The target is UPF0311 protein ABOZ73_06900.

Target sequence: MRQDLSRRALIVTAGAASLTLAAQPSSAQPAAPSLVPVMTFRVEIGAGIEVGEVPGGRRRIVPIIGGRVDGDLKGTILPGGADWQTLRPDGMTEIWARYTIQPDGGGPAVIVTNPGVRKASAEVSARLAAGEDLDPSLYYFRASPVFETGAPALRWLTESVFVCAGERHPDHVALKIFRVT

Starting minibinder sequence: MEDKTPEESIKEVIEFFKEYFKKNKGDKKKLEKAVDNFFEEYPPGELFKDPQDLLDRVEKKIQ

Predicted starting complex, target first:
Amino acid sequence: MRQDLSRRALIVTAGAASLTLAAQPSSAQPAAPSLVPVMTFRVEIGAGIEVGEVPGGRRRIVPIIGGRVDGDLKGTILPGGADWQTLRPDGMTEIWARYTIQPDGGGPAVIVTNPGVRKASAEVSARLAAGEDLDPSLYYFRASPVFETGAPALRWLTESVFVCAGERHPDHVALKIFRVT
Amino acid sequence: MEDKTPEESIKEVIEFFKEYFKKNKGDKKKLEKAVDNFFEEYPPGELFKDPQDLLDRVEKKIQ
């Protein structure tokens, strides 16, 4: 008695309504990651050291001579690190920076290894080279730092994936570090 | 999003450094330094052979 024409009409009408009710079973896809800002680096740099052309592009070493870390980690960037760059033929700069942070208050140091990429159009690159103060949105500068430390209070640096956004300045690189959640 | 052709990029860079030179009252040393800095960001060979190539092209366009 409950199978009648209204069920068939309901099926046609409910076809549109059941789209909203038929929440697709979530495939077992991971949730989209989020970013939480945690700290900033001011990485002071020295003059570049030309290595020259190799098969993968031009190689250049940019010394890291000091700086500061502020936020959830506070510390001094020690001299002795560098960014071991590759300038690719397609205009991309591959970044590979490695350096040491000494936390404020002492204790074991933090090793940073920070691979990334930077790209700007030729015209933007010319403006930066001329010392213009550009909005960082005019170029792409992103990296994914990895940390090592024996400091127990800083274990959180080894327990997450981090990314950063960078700004290029004549004598330093400003980095904003985000924890991926 | 279509990137510019190499010819368009060359033209924009030359025009920028021409205007830079004029803004700096014809200071050749500033131009040379800025061009050297440009090649820290943009490798030789794709648009310009070397810094002297770019300087030569800029100087030809200066009036």
């Amino acid at each position: 008695m409950r199978q009648d024409l209204s069920r068939r009409a309901l099926i046609v009408t409910a076809g549109a309504a059941s789209l909203t009710l038929a929440a697709q079973p979530s495939s077992a896809q991971p949730a989209a990651p989020s970013l939480v800002p945690v700290m900033t680096f001011r990485v002071e740099i020295g003059a570049g050291i030309e290595v020259g052309e190799v098969p993968g592009g031009r190689r250049r070493i940019v010394p890291i001579i000091g700086g500061r870390v502020d936020g959830d980690l506070k510390g001094t960037i020690l001299p002795g690190g560098a960014d071991w760059q590759t300038l690719r033929p397609d205009g991309m700069t591959e970044i590979w920076a490695r350096y040491t942070i000494q936390p404020d208050g002492g204790g074991p140091a933090v090793i940073v290894t920070n691979p990334g990429v930077r790209k700007a159009s030729a015209e933007v690159s010319a403006r930066l080279a001329a010392g213009e103060d550009l909005d960082p949105s005019l170029y792409y500068f992103r990296a994914s730092p990895v940390f090592e430390t024996g400091a127990p209070a800083l274990r959180w640096l080894t327990e997450s994936v981090f990314v950063c956004a960078g700004e290029r300045h004549p004598d330093h690189v400003a980095l904003k570090i985000f924890r991926v959640t | 999003m279509e990137d510019k052709t190499p010819e368009e990029s060359i033209k924009e860079v030359i025009e920028f450094f021409k205007e830079y030179f004029k803004k700096n009252k014809g200071d050749k040393k500033k131009l040379e330094k800025a061009v050297d800095n440009f090649f820290e960001e943009y490798p030789p060979g794709e648009l310009f052979k070397d810094p002297q190539d770019l300087l030569d092209r800029v100087e030809k366009k200066i009036q």

Nothing here was measured; every structure and outcome is a computed prediction.

The first mutant combined Y20H and E40D. The binder's Tyr20 had rested on target Ala130, while its Glu40 had held target Arg60 through a salt bridge and a backbone hydrogen bond. The edits seemed to hurt predicted binding, so the starting design stayed. The mutant could not be placed reliably on the target. Aspartate keeps the charge, so shorter reach or the loss of tyrosine's packing may have mattered.

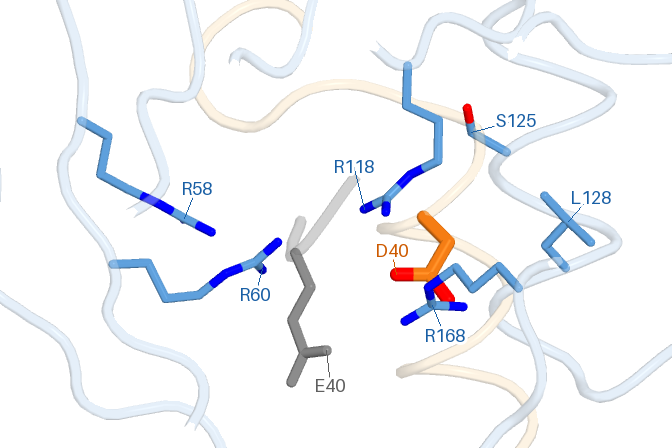
E40D overlaid on the earlier pose near target Arg58, Arg60 and Arg168, with the old side chain gray, the new one orange and target residues blue. Dashes in these pictures mark polar contacts in a single prediction; the text follows the consensus of the predictions, so the two can differ.

Next came V13I, E40Q and Y42F. Binder Val13 and Tyr42 had both touched target Ala122, and Glu40 had paired with target Arg60. Compared with the best design so far, these edits produced looser predicted binding. The pose was uncertain, but even conservative edits can add up: these enlarged a packing residue and removed a charge and a hydroxyl.

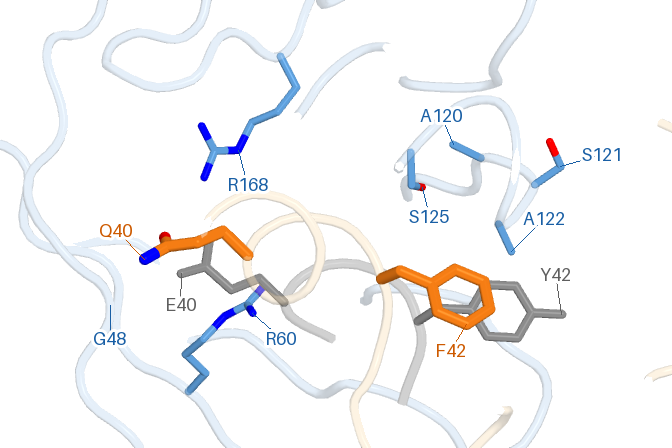
Y42F and E40Q near target Arg60, Ala122 and Ser125.

S9Y, F38V and E40M followed. Binder Ser9 had grazed target Ala122, Phe38 had covered target Ala122, Ser125 and Ala126, and Glu40 had bridged to target Arg60. After these edits, the binder was predicted to bind far more loosely. No dependable pose emerged. Valine may have been too small to cover that stretch of target helix, though the other edits could share the blame.

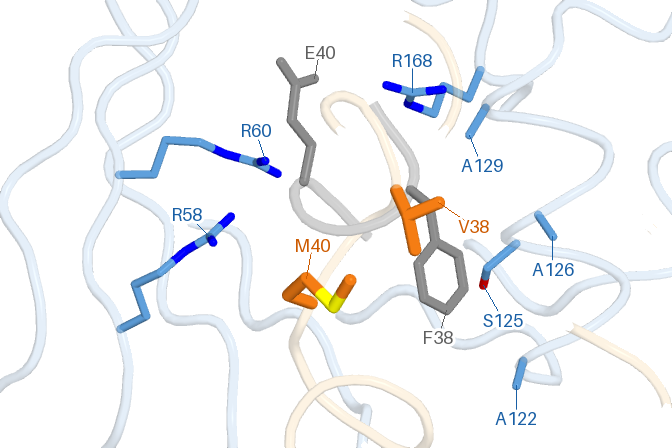
F38V and E40M overlaid on the earlier pose near target Arg60, Ala122, Ser125 and Ala126.

The fourth mutant carried E40S and E46V. Binder Glu40 had paired with target Arg60, while Glu46, in a loop, had lain against target Pro89 and Asp90 and hydrogen-bonded to the latter's backbone. Given these edits, the mutant was expected to far surpass the best design so far in binding, and both were carried forward. Ser40 hydrogen-bonded to target Glu50 and leaned on target Arg60, while Val46 only brushed target Pro89. Binder Glu41 also gained packing against target Ser125 and Ala129. Removing negative charges near the target's Glu50 and Asp90 may have eased repulsion, but neither edit was tested alone.

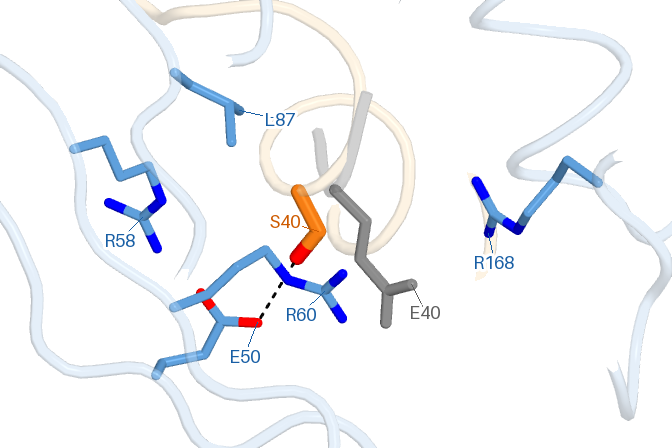
E40S near target Glu50, Arg58 and Arg60.

F17N, F39W and E41N came next. Binder Phe17 had touched target Ala126, and the Phe39 backbone had bonded to target Arg58. Binder Glu41 had formed salt bridges with target Arg118 and Arg168. The combination seemed to hurt predicted binding badly and was dropped. The model gave no trustworthy placement; losing both hydrophobic packing and charge pairing is a plausible cause.

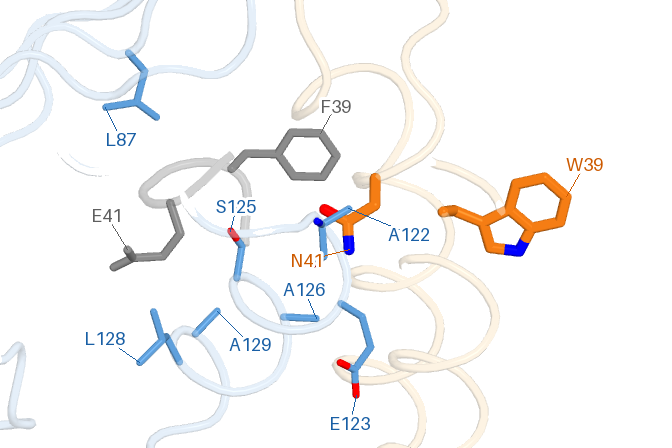
E41N and F39W overlaid on the earlier pose near target Ser125, Ala126 and Ala129.

F39L and V46G altered binder Phe39, whose backbone had bonded to target Arg58, and Val46, which had skimmed target Pro89. Against the best design so far, they produced looser modelled binding. Leu39 kept the backbone bond, but Gly46 made no lasting contact. Binder Ser40 lost its bond to target Glu50, and Glu41 traded target Arg118 for Arg60. A more flexible loop may have unsettled this segment.

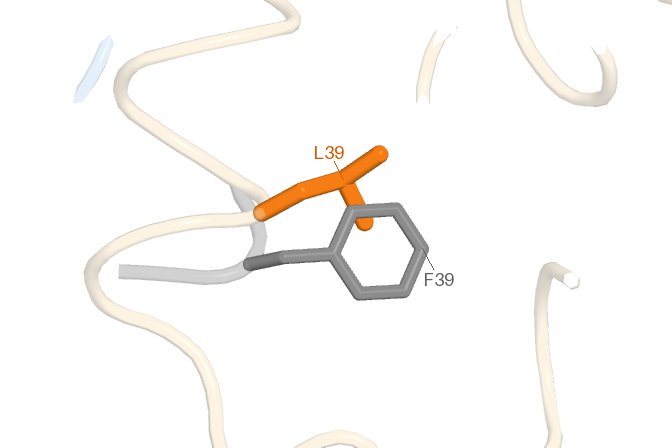
F39L, with no target residue close enough to be drawn.

F17Q and A34H changed both of the binder's contacting helices, where Phe17 had met target Ala126 and Ala34 had met target Ala130. Afterward, predicted binding was much looser. His34 still touched Ala130, but Gln17 scarcely reached Ala126. A new salt bridge from binder Glu41 to target Arg60 did not compensate, suggesting that hydrophobic cover of the target's alanines mattered more.

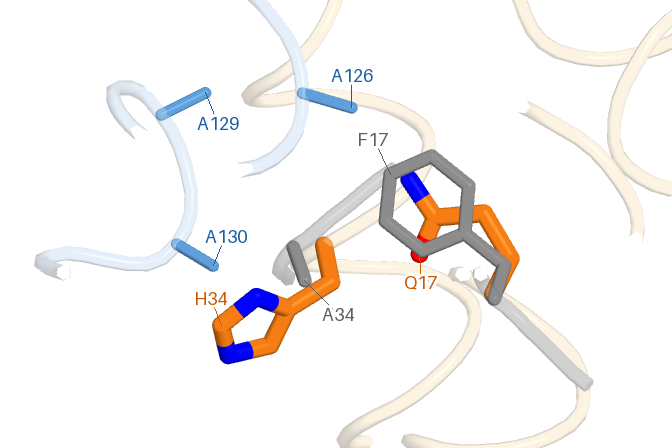
A34H and F17Q near target Ala126, Ala129 and Ala130.

The eighth mutant joined S9Y, F39L and E41Q. Binder Ser9 had grazed target Ala122, Phe39 had bonded to target Arg58, and Glu41 had paired with target Arg118 and Arg168. It was expected to fall far short of the best design so far in binding. Its contacts could not be assigned, but glutamine cannot form salt bridges, which may have contributed.

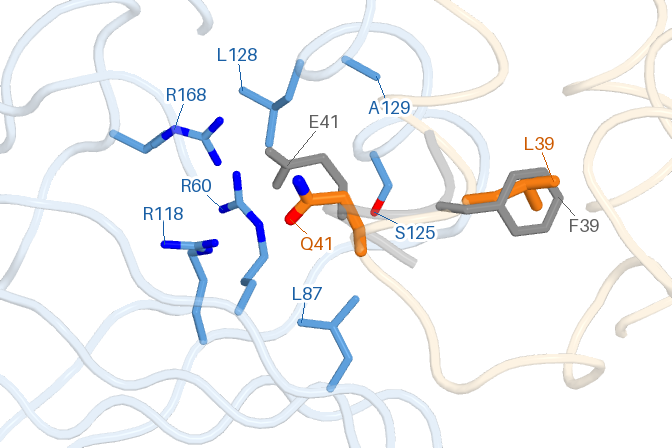
E41Q and F39L overlaid on the earlier pose near target Arg60, Arg118 and Arg168.

S40Q and P44Y replaced binder Ser40, which had contacted target Glu50 and Arg60, and Pro44, which had rested on target Arg58. The pair seemed to hurt computed binding. Gln40 hydrogen-bonded to Arg60, but Tyr44 hardly met Arg58, and binder Phe38 and Glu41 lost packing along the target helix. The larger residues may have shifted the binder off that surface.

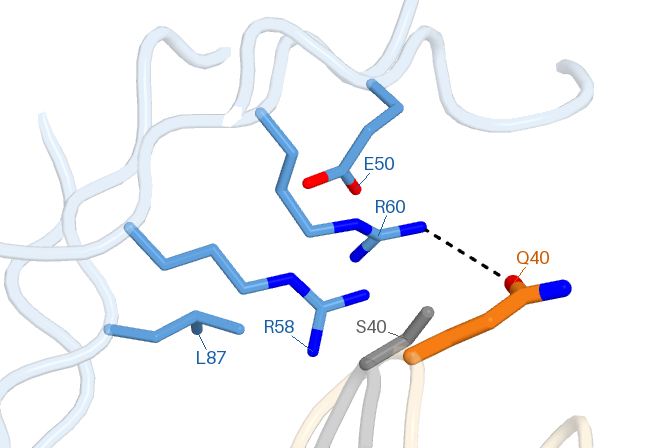
S40Q near target Glu50, Arg58 and Arg60.

Then came F38Y, S40Y and V46D. Binder Phe38 had covered target Ala122, Ser125 and Ala126, Ser40 had bonded to target Glu50, and Val46 had brushed target Pro89. Relative to the best design so far, they produced looser predicted binding. Tyr38 lost Ala122, Tyr40 lay against target Glu50 and Arg58, and Asp46 stayed marginal. Binder Glu41 again lost its packing on the target helix, hinting that bulk at position 40 displaced its neighbors.

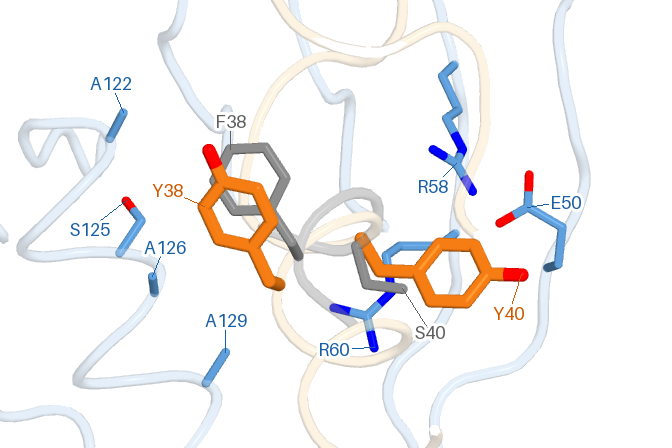
F38Y and S40Y near target Glu50, Arg58, Ala122 and Ser125.

V13S, A34F and F38W all faced the target helix: binder Val13 had touched its Ala122, Ala34 its Ala130, and Phe38 its Ala122, Ser125 and Ala126. After these edits, the binder was predicted to bind far more loosely. Without a reliable pose, the cause was unclear; a polar residue at 13 or crowding between the larger rings could have been responsible.

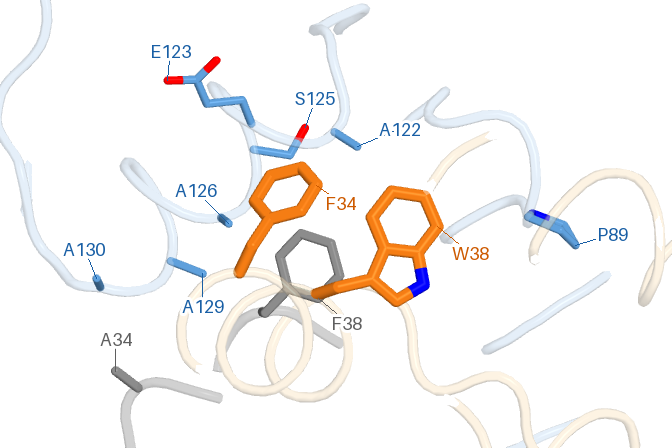
F38W and A34F near target Ala122, Ser125, Ala126 and Ala130.

The twelfth mutant held V13F, F38L and E41M. Binder Val13 and Phe38 had shared target Ala122, and Glu41 had paired with target Arg118 and Arg168. Its binding was expected to fall well below that of the best design so far. No convincing arrangement was found, perhaps because the edits reshaped the hydrophobic patch while removing a useful charge.

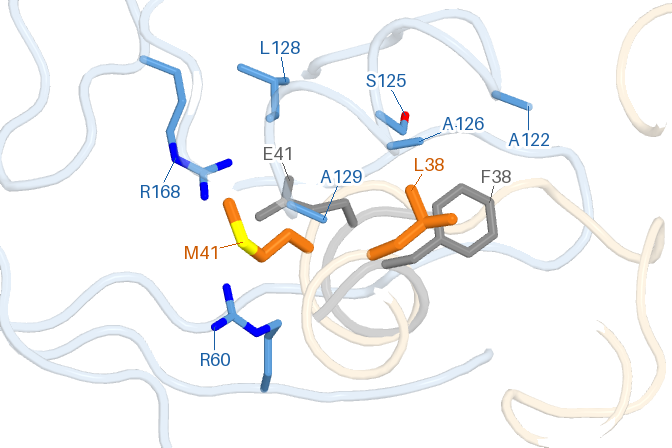
E41M and F38L overlaid on the earlier pose near target Ala122, Ser125 and Arg168.

V13M and F17L changed only the binder's first helix, where Val13 had touched target Ala122 and Phe17 target Ala126. They seemed to hurt predicted binding greatly, and left the pose uncertain. Both replacements are hydrophobic, so this surface probably demands a particular shape as well.

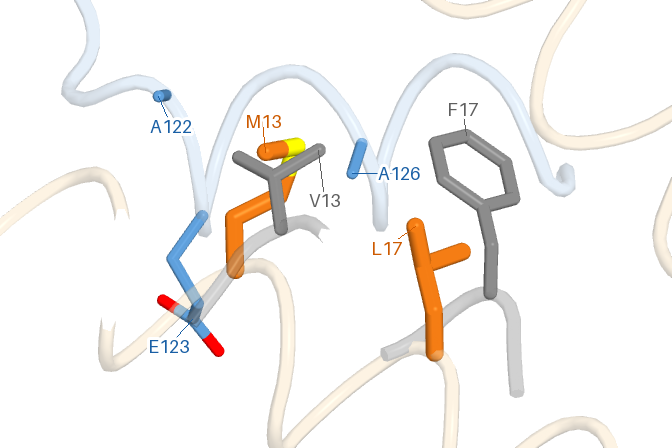
V13M and F17L near target Ala122, Glu123 and Ala126.

F38W, Y42E and P43D followed. Binder Phe38 had covered target Ala122, Ser125 and Ala126, Tyr42 had touched target Ala122 and Ser125, and Pro43 had met target Arg88 and Gly91. Compared with the best design so far, the edits produced tighter predicted binding, and all were carried forward. Trp38 kept the old contacts, reached target Ala129 and hydrogen-bonded to target Ser125. Glu42 touched Ser125 too, and its backbone and that of binder Ser40 bonded to target Arg58. Asp43 rested on target Pro89, near the like-charged target Glu53. The broader ring and new backbone bonds may have outweighed that repulsion and the lost links to target Glu50 and Arg118. Tryptophan alone cannot be credited, having also appeared in a mutant that fared poorly.

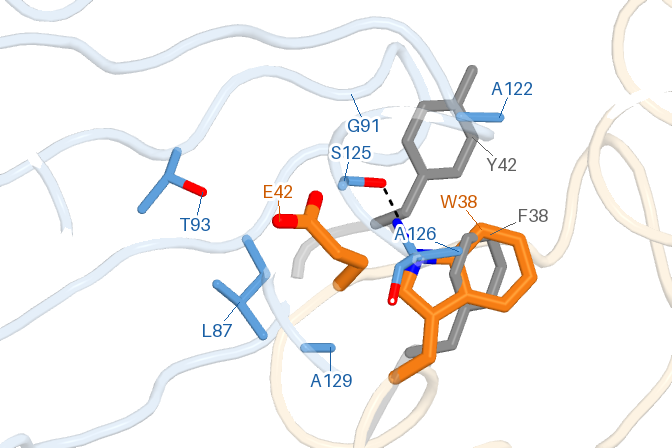
F38W and Y42E near target Ala122, Ser125, Ala126 and Ala129.

Next were K4T, E12N and F39D. Binder Lys4 had grazed target Ser121, Glu12 had sat against the like-charged target Glu123, and Phe39 had bonded to target Arg58. After the edits, modelled binding was far looser. Thr4 brushed Glu123, Asn12 hydrogen-bonded to it, and Asp39 added a salt bridge with Arg58. These attractive contacts do not explain the result, although binder Trp38 lost its bond to target Ser125, and Ser40 its bond to target Arg58.

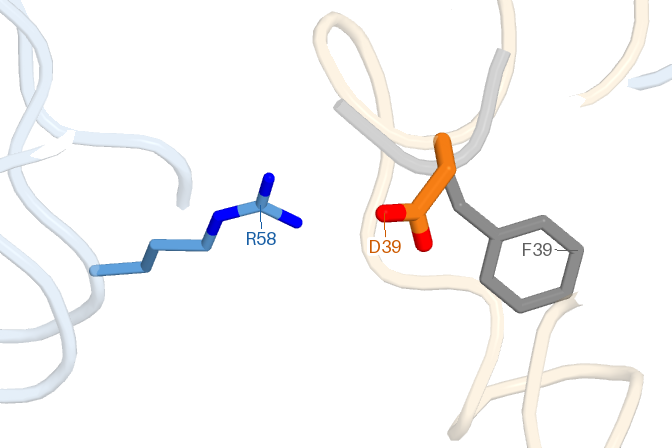
F39D beside target Arg58.

The sixteenth mutant combined E12K, S40R and E41Y. Binder Glu12 had adjoined target Glu123, the Ser40 backbone had bonded to target Arg58 and Arg60, and Glu41 had paired with target Arg168. It was expected to fall far short of the best design so far in binding. Its placement was unreliable, but adding arginine and removing glutamate beside the target's arginines plausibly caused repulsion.

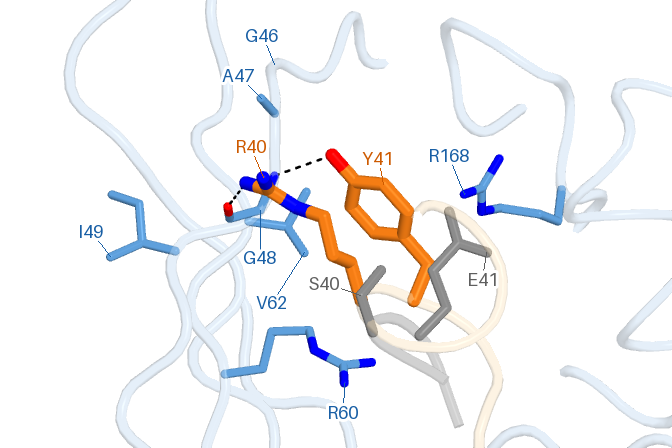
E41Y and S40R near target Gly48, Arg60 and Arg168.

V13F and S40E replaced binder Val13, which had touched target Ala122, and Ser40, which had bonded to target Arg58 and Arg60. The pair seemed to hurt predicted binding severely. No clear pose resulted, though both edits added bulk where space may have been tight.

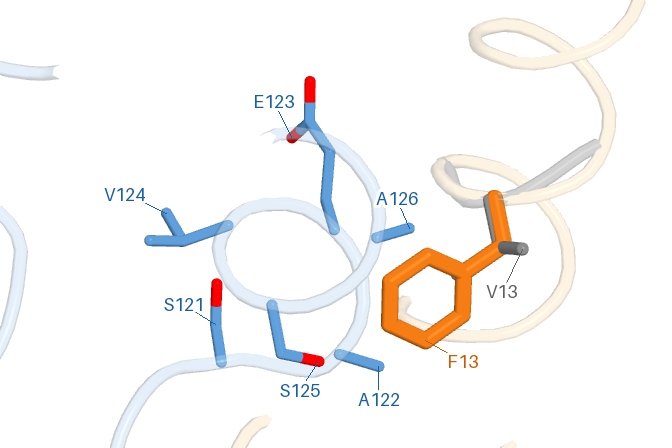
V13F overlaid on the earlier pose near target Ala122, Glu123 and Ala126.

The best design overall carried F38W, S40 from the E40S edit, Y42E, P43D and E46V. Its interface was modelled with confidence, and it was predicted to bind far better than the start.

Final sequence: MEDKTPEESIKEVIEFFKEYFKKNKGDKKKLEKAVDNWFSEEDPGVLFKDPQDLLDRVEKKIQ

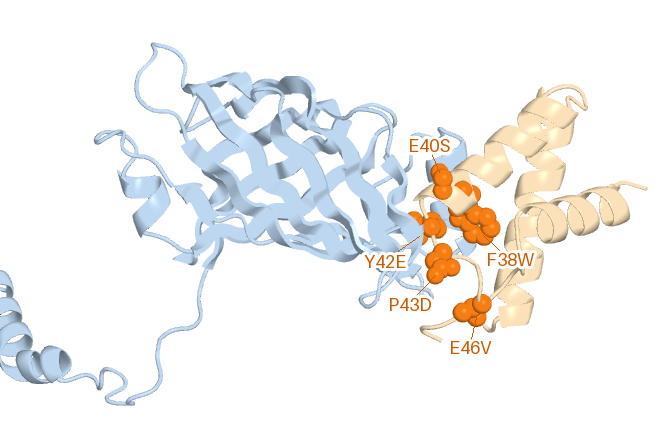
The whole final complex, with the target pale blue, the binder pale orange and side chains that differ from the start as orange spheres.

The predictions favor a well-fitted hydrophobic face against the target's alanine-rich helix, from Ala122 to Ala130. Binder Val13, Phe16, Phe17, Tyr20 and Trp38 supplied it: a compact side chain at 13 and aromatic rings elsewhere. Beside the target's arginines, they favor a small serine at binder position 40, glutamate at 41 to pair with target Arg168, and backbone hydrogen bonds from binder Phe39, Ser40 and Glu42 to target Arg58. Binder Asp43 and Val46 completed the interface at target Pro89.

They disfavor replacing binder Val13, Phe17 or Phe39, shrinking residue 38, enlarging Ser40 or neutralizing Glu41, and new polar contacts did not make up for lost helix packing. Because every mutant combined edits, these preferences for single positions remain inferences.